Q: What chemical problem does this site on an Arcobacteraceae response regulator pose?

A: It mixes aromatic and aliphatic side chains with charged and polar ones. A binder, here a 64-residue helical miniprotein, has to cover the greasy parts without stranding polar groups away from water. All structures and outcomes here come from a prediction model, not from measurement.

Q: The target sequence is: MTLLYVEDDDITREELEYFLEKKALKLIVAKNGQEGLELFKKHNPDLVITDIQMPVMDGIQMIKAIKEINPQVQTVIVTTFSDVEYLFEAIKLNISNYLTKPLNLYALNETLFSVSKNIFLEKENKEIFNTLKQYKDVVDERSIVSKDGIITYINEPFEKISGYKKDELLGKSHNIISHPNIDKNIFKDM

The starting binder, our first reference, is: SSMKEILAAFVKVMGKSHPDLYELYLEQKDKRSDKETFEILRRKLHEKDPKDTFKILKEAVKQL

Structure prediction before any mutation:
């Protein structure tokens, strides 16, 4: 897990960096939202932990910008009770969770565990979705069928997967490429 | 959104599952500002059920 930690207070940043180094495979640290955004673009972290009130670019502005780049990135804000309006703005940006100051290391560890599970599940879901999309692309993109069900276009990947040549399929019914053993359940969500 | 609207949305969602905290809201709303009332309720909810607190906050945001 690659973690971006953004904190403008030198003492707080140094203390929490020590804890986070033991939890992340790679830790990247920024001093403000602008540096955080620049490092996000360079390293594409899986998780961002940020304070809200920071000089140059605040945490809300930074989260908005990074979510435009990657809407799926896991984000955690660190807030005080006086930041309630900012907390609601952050929730509108679809943040993953929040932590309150002063930081409780148990609460931080529980949040890191929960977010790590979400990162793992999201990667697994992408692999499943990409597999299903490849099956759809084989069926839908690789042949164009007229209203009468006649094949009018085929590309090279379809020839390879189907086992037929282009000249064997053009002008034929698309039914000749139907396989009786295709499990139609794998296409439920296509 | 105003603090009044935020508090109203939060109390609406919270009150469904935490009637004791709705009673606390009724006690505090006339004694304190909307911001102070929200902070008291959020802290009490977090102490009771920290996992449910963020879920309730997210649902309250949808009301706005």
């Amino acid at each position: 897990m690659t973690l971006l930690y953004v904190e403008d207070d030198d003492i707080t940043r140094e203390e929490l960096e020590y804890f986070l180094e033991k939890k992340a495979l790679k830790l990247i640290v920024a001093k403000n939202g602008q540096e955080g955004l620049e490092l996000f673009k360079k390293h594409n972290p899986d998780l961002v932990i940020t304070d809200i009130q920071m000089p140059v670019m605040d945490g809300i502005q930074m989260i908005k910008a990074i979510k435009e780049i990657n809407p799926q990135v896991q984000t955690v804000i660190v807030t005080t009770f006086s930041d309630v309006e900012y907390l609601f703005e952050a929730i509108k940006l679809n943040i993953s969770n929040y932590l309150t100051k002063p930081l409780n290391l148990y609460a931080l560890n529980e949040t890191l565990f929960s977010v790590s599970k979400n990162i793992f599940l999201e990667k697994e879901n992408k692999e499943i979705f990409n597999t299903l999309k490849q099956y759809k692309d084989v069926v839908d993109e690789r042949s164009i069928v007229s209203k009468d069900g006649i094949i009018t276009y085929i590309n090279e990947p379809f020839e390879k997967i189907s086992g037929y040549k282009k000249d064997e399929l053009l002008g034929k019914s698309h039914n000749i490429i139907s396989h009786p053993n295709i499990d139609k359940n794998i296409f439920k969500d296509m | 959104s105003s603090m009044k609207e935020i508090l109203a949305a939060f109390v609406k969602v919270m009150g469904k599952s935490h009637p004791d905290l709705y009673e606390l809201y009724l006690e505090q709303k006339d004694k304190r500002s909307d911001k102070e009332t929200f902070e008291i309720l959020r802290r009490k909810l977090h102490e009771k059920d920290p996992k449910d607190t963020f879920k309730i906050l997210k649902e309250a945001v949808k009301q706005l």

Each step edits the reference, the best design so far. What does Met3Asp do in the binder's first helix?

A: It is expected to hurt greatly. Met3 rests against target Val84, whereas with Asp the model cannot place the binder reliably. A short, charged side chain is probably a poor partner for valine.

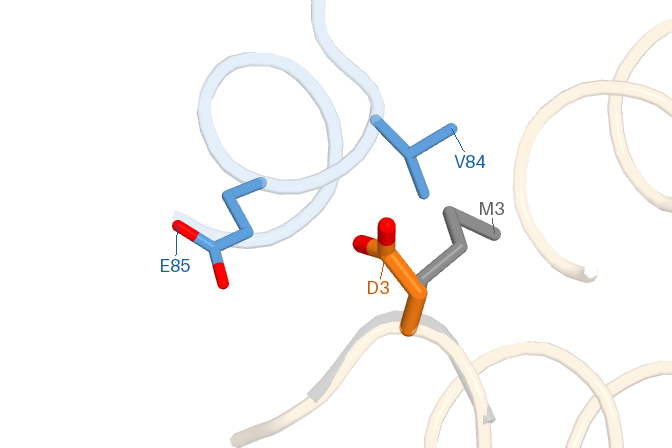
Met3Asp beside target Val84 and Glu85, with the old side chain gray, the new one orange and target residues blue. Here and below, any dashes link polar atoms that lie close in one sampled model; the text follows the consensus of the predictions, so the two can differ.

Q: And Phe54Asp, in the fourth helix?

A: Predicted affinity falls sharply. Phe54 lies across target Ile91, Ile95, Ser96, Asn97 and Tyr98, and no dependable complex emerges with Asp. Burying a carboxylate on this largely nonpolar patch is likely costly.

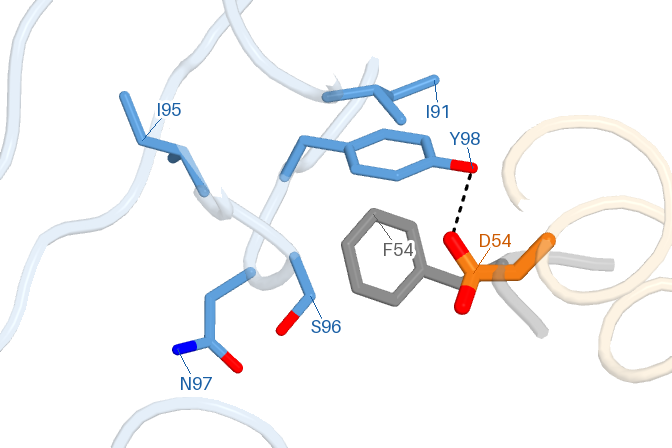
Phe54Asp with target Ile91, Ile95, Ser96, Asn97 and Tyr98.

Q: What about Arg43Met, in the third helix?

A: Predicted affinity hardly moves, so the reference stays. Both side chains touch target Phe81, suggesting that the charge is dispensable. Binder Arg42 meanwhile trades its hydrogen bond to target Tyr98 for bonds to the Thr80 and Phe81 backbone.

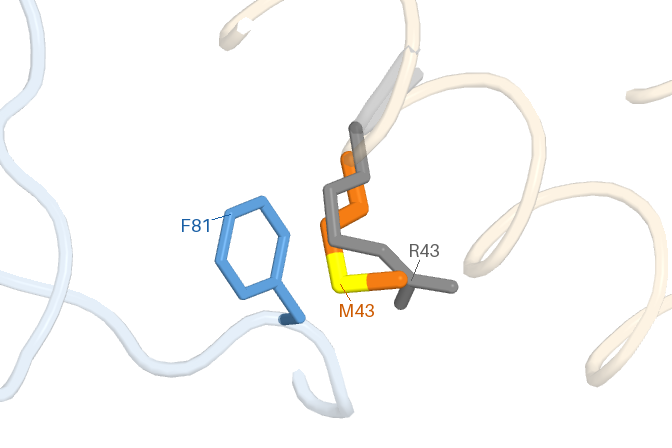
Arg43Met beside target Phe81.

Q: How does Leu57Pro fare in the fourth helix?

A: The calculation strongly disfavors it. Leu57 meets target Phe88 and Tyr98, while the variant has no trustworthy placement. Proline offers less nonpolar reach and may also disrupt the helix.

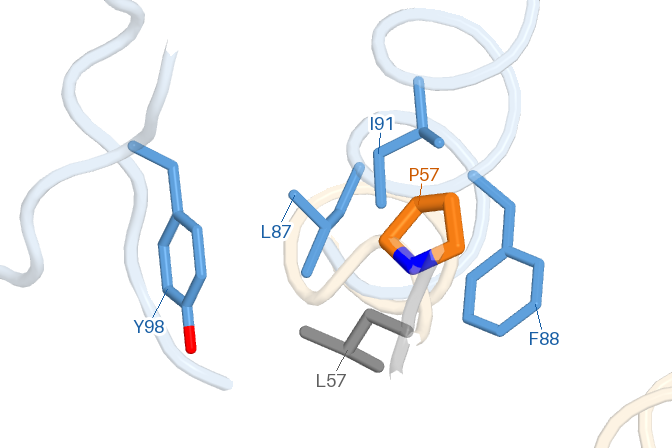
Leu57Pro, laid onto the reference's pose, with target Leu87, Phe88, Ile91 and Tyr98.

Q: What about Phe54Trp together with Lys58Phe?

A: The pair is predicted to impair binding severely. Phe54 and Lys58 both contact target Ile91, and with the new rings the binding mode becomes uncertain. Crowding is plausible, but neither edit can be blamed individually.

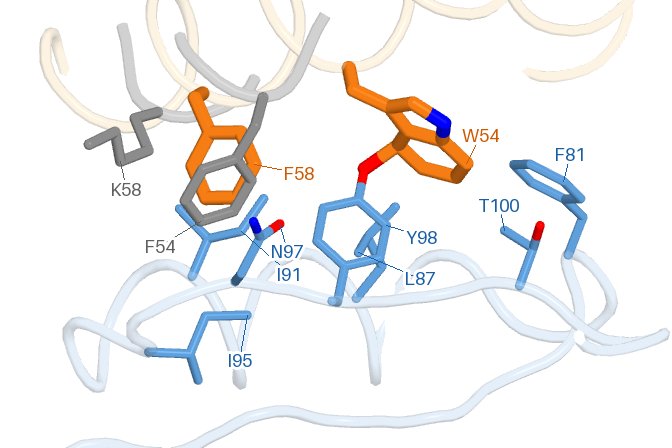
Phe54Trp and Lys58Phe near target Ile91, Ile95, Asn97 and Tyr98.

Q: And Leu57Arg?

A: Predicted affinity drops steeply. Leucine's fit against target Phe88 and Tyr98 gives way to an unresolved complex. Arginine suits helices, so together with proline it suggests that leucine's nonpolar shape itself matters.

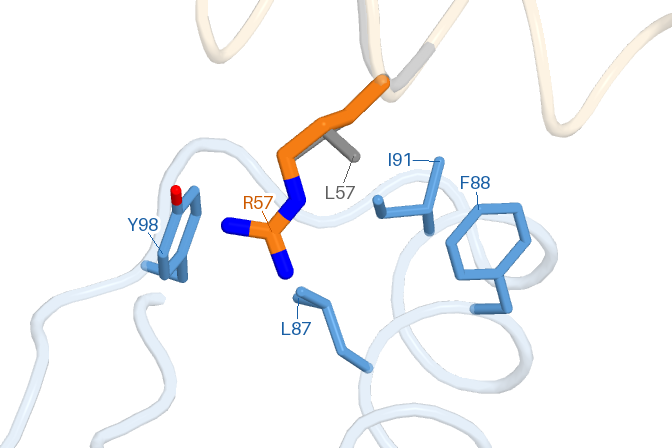
Leu57Arg, laid onto the reference's pose, with target Leu87, Phe88, Ile91 and Tyr98.

Q: What does Phe54His do?

A: It is expected to hurt badly, leaving no reliable placement. Histidine keeps a ring, but a smaller, more polar one, probably ill suited to the patch between target Ile91 and Tyr98.

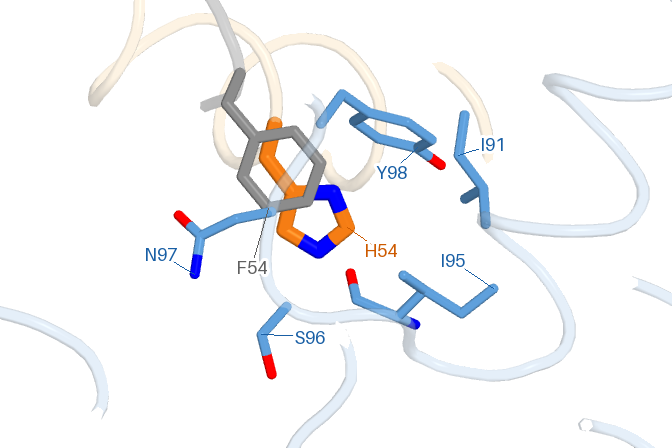
Phe54His with target Ile91, Ile95, Ser96, Asn97 and Tyr98.

Q: And Asp20Glu, in the second helix?

A: The calculation is essentially indifferent, and the edit is not kept. Neither residue makes lasting contact with the target, and the charge is unchanged.

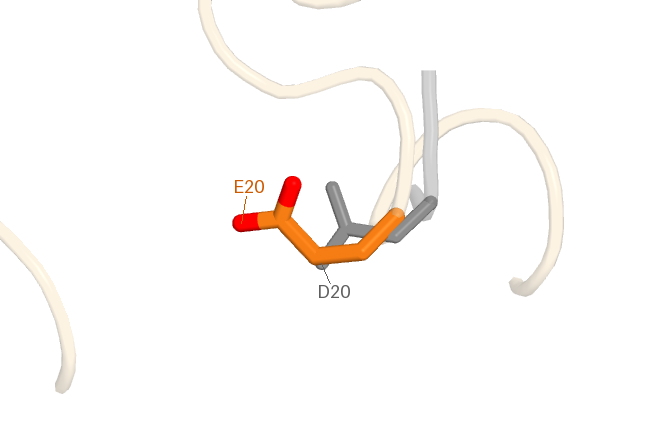
Asp20Glu, with no target residue close enough to draw.

Q: How about Phe54Ile?

A: It is plainly disfavored by the calculation, though less than Asp or His, and its position on the target is again uncertain. Isoleucine is greasy, but presumably cannot span target Ile91 to Tyr98 as a flat ring does.

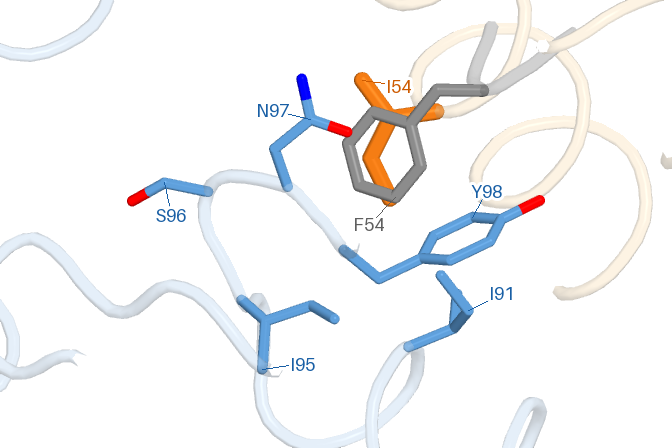
Phe54Ile with target Ile91, Ile95, Ser96, Asn97 and Tyr98.

Q: What follows from Ala60Tyr, in the fourth helix?

A: A large fall in predicted affinity. Ala60 only grazes target Phe88, and with Tyr the model settles on no convincing arrangement. There may be too little room for a ring.

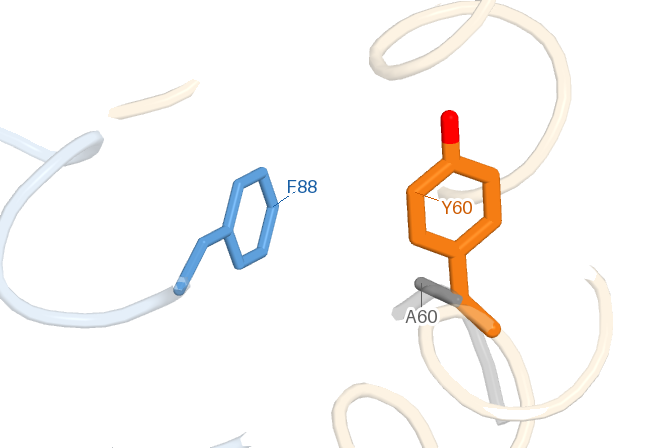
Ala60Tyr beside target Phe88.

Q: What if Met3Asp is combined with Phe38Trp, in the third helix?

A: That is predicted to impair binding clearly. Met3 and Phe38 share target Val84, and Phe38 also reaches Phe88, but the variant cannot be placed with confidence. Met3Asp is already disfavored alone, so this says little about tryptophan.

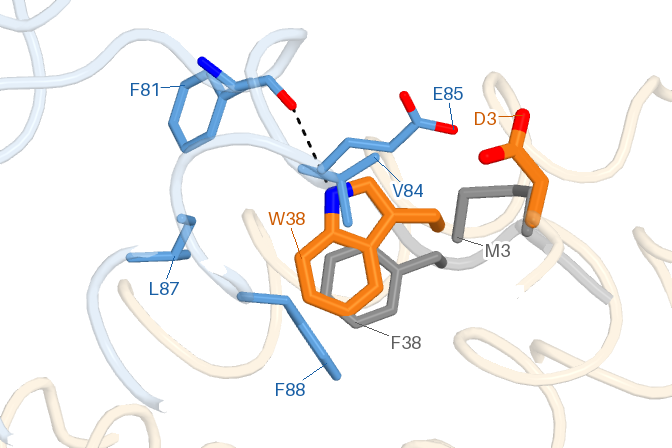
Met3Asp and Phe38Trp near target Val84, Glu85 and Phe88.

Q: And Phe38Asn?

A: Predicted affinity rises greatly, and this becomes the reference. Asn38 keeps target Val84 but gives up Phe88. Elsewhere, binder Ser1 gains a hydrogen bond to target Lys92, Met3 reaches Glu85 and Glu39 reaches Ser82, while Lys35 loses its packing on Ser82 and Arg42 its bond to Tyr98. The smaller residue may let the helices settle better, though the contacts alone do not explain so large a gain.

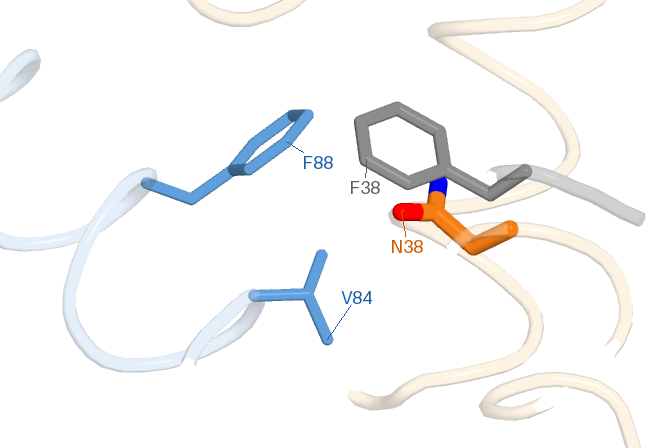
Phe38Asn with target Val84 and Phe88.

Q: What about Arg42His with His46Ser, both in the third helix?

A: The pair is expected to help, and both edits enter the reference. Arg42 touches target Phe81 and Val84 and bonds to the Phe81 backbone. His42 instead lies against Phe81 and Tyr98, hydrogen bonding to the latter. Position 46 touches Phe81 either way. Binder Ile6 gains target Glu85, while the Ser1 bond and Leu57's contact with Ile91 disappear. A ring may suit these aromatic neighbors, but the credit cannot be divided between the edits.

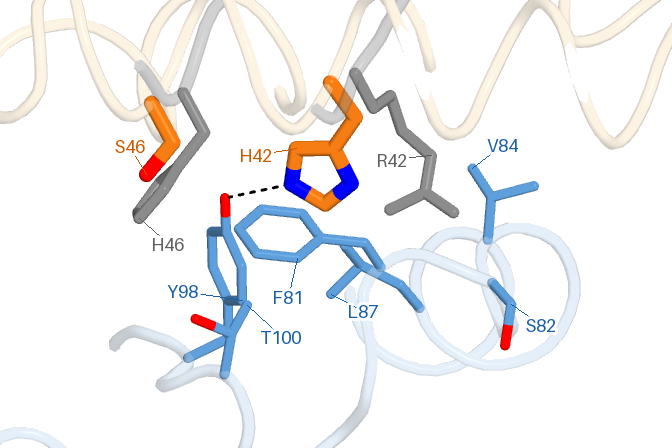
Arg42His and His46Ser near target Phe81, Val84, Leu87 and Tyr98.

Q: And His42Phe?

A: It is predicted to improve binding and is carried forward. Phe42 gives up the hydrogen bond to target Tyr98, retains packing against Phe81 and Tyr98, and adds Val84 and Leu87. Filling this hydrophobic pocket apparently outweighs the lost bond. Binder Lys35 also gains a salt bridge to target Glu85 and a hydrogen bond to the Ser82 backbone.

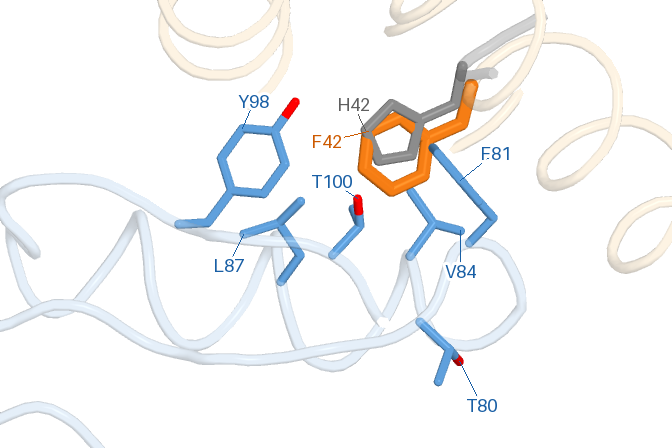
His42Phe among target Phe81, Val84, Leu87 and Tyr98.

Q: What do Lys35Gln and Glu39Pro do in the third helix?

A: Together they are expected to hurt greatly, and no credible complex remains. Glutamine lacks the charge that pairs Lys35 with target Glu85. Proline may distort the helix where Glu39 meets target Phe81 and Ser82. Either could be responsible.

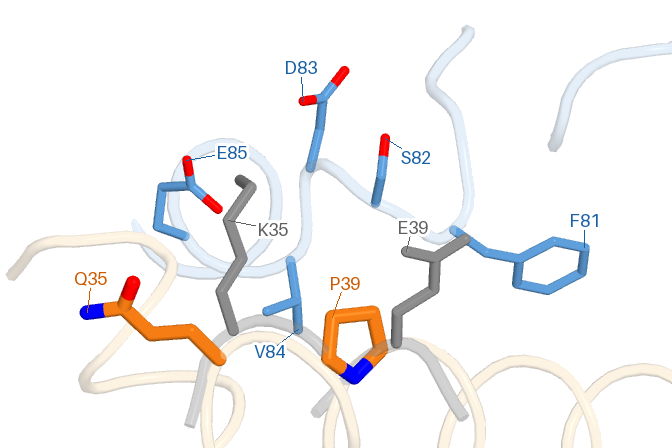
Lys35Gln and Glu39Pro, laid onto the reference's pose, near target Phe81, Ser82 and Glu85.

Q: And Asn38Phe with Phe54Met?

A: The calculation heavily disfavors them. Phe38 regains target Phe88, while Met54 keeps Ile95, Asn97 and Tyr98 but loses Ile91 and Ser96. Binder Leu57 gains target Phe88 and Ile91, and Ser46 bonds to Tyr98, but Met3 and Ile6 lose Glu85 and Phe42 loses Val84. Earlier steps cast suspicion on both edits, so the blame stays unassigned.

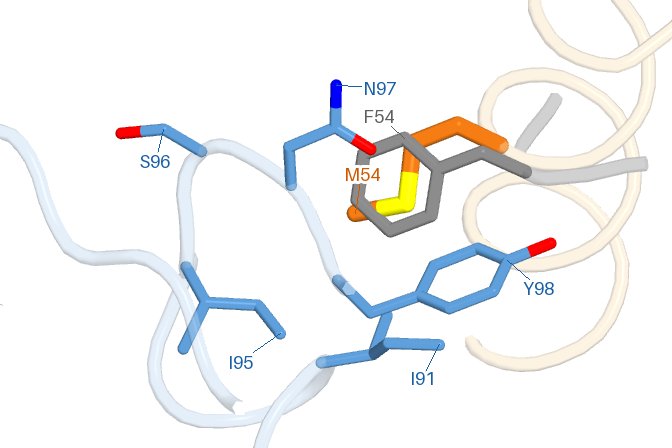
Phe54Met with target Ile91, Ile95, Ser96, Asn97 and Tyr98.

Q: Which design is best overall?

A: The one carrying Phe38Asn, Arg42Phe and His46Ser. Its predicted binding is far better than the start's, and its interface is modelled with confidence.

Its sequence is: SSMKEILAAFVKVMGKSHPDLYELYLEQKDKRSDKETNEILFRKLSEKDPKDTFKILKEAVKQL

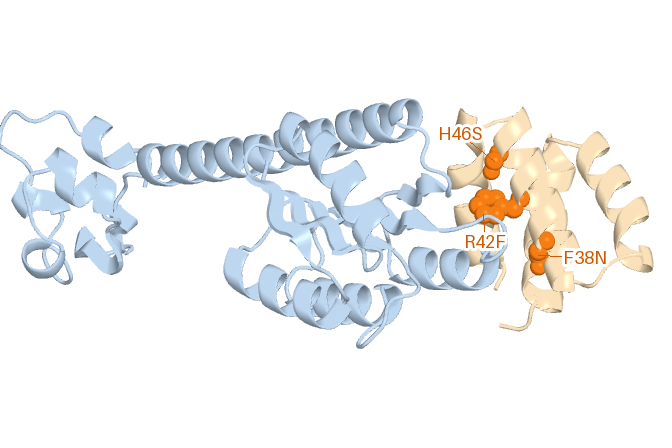
The final complex, with the target pale blue, the binder pale orange and side chains that differ from the start as orange spheres.

Q: What does this target want from a binder?

A: The predictions favor phenylalanine at binder position 54, across target Ile91, Ile95 and Tyr98, and at position 42, among Phe81, Val84, Leu87 and Tyr98. They favor nonpolar Met3 beside target Val84 and Leu57 beside Tyr98, with asparagine over phenylalanine at 38 and a small residue at 60. Lys35 pairs with target Glu85, though its own contribution is not isolated, and positions 20 and 43 tolerate the replacements tried. The calculations argue against the charged substitutions at 3, 54 and 57, proline within the contact helices, and extra bulk beside target Phe88.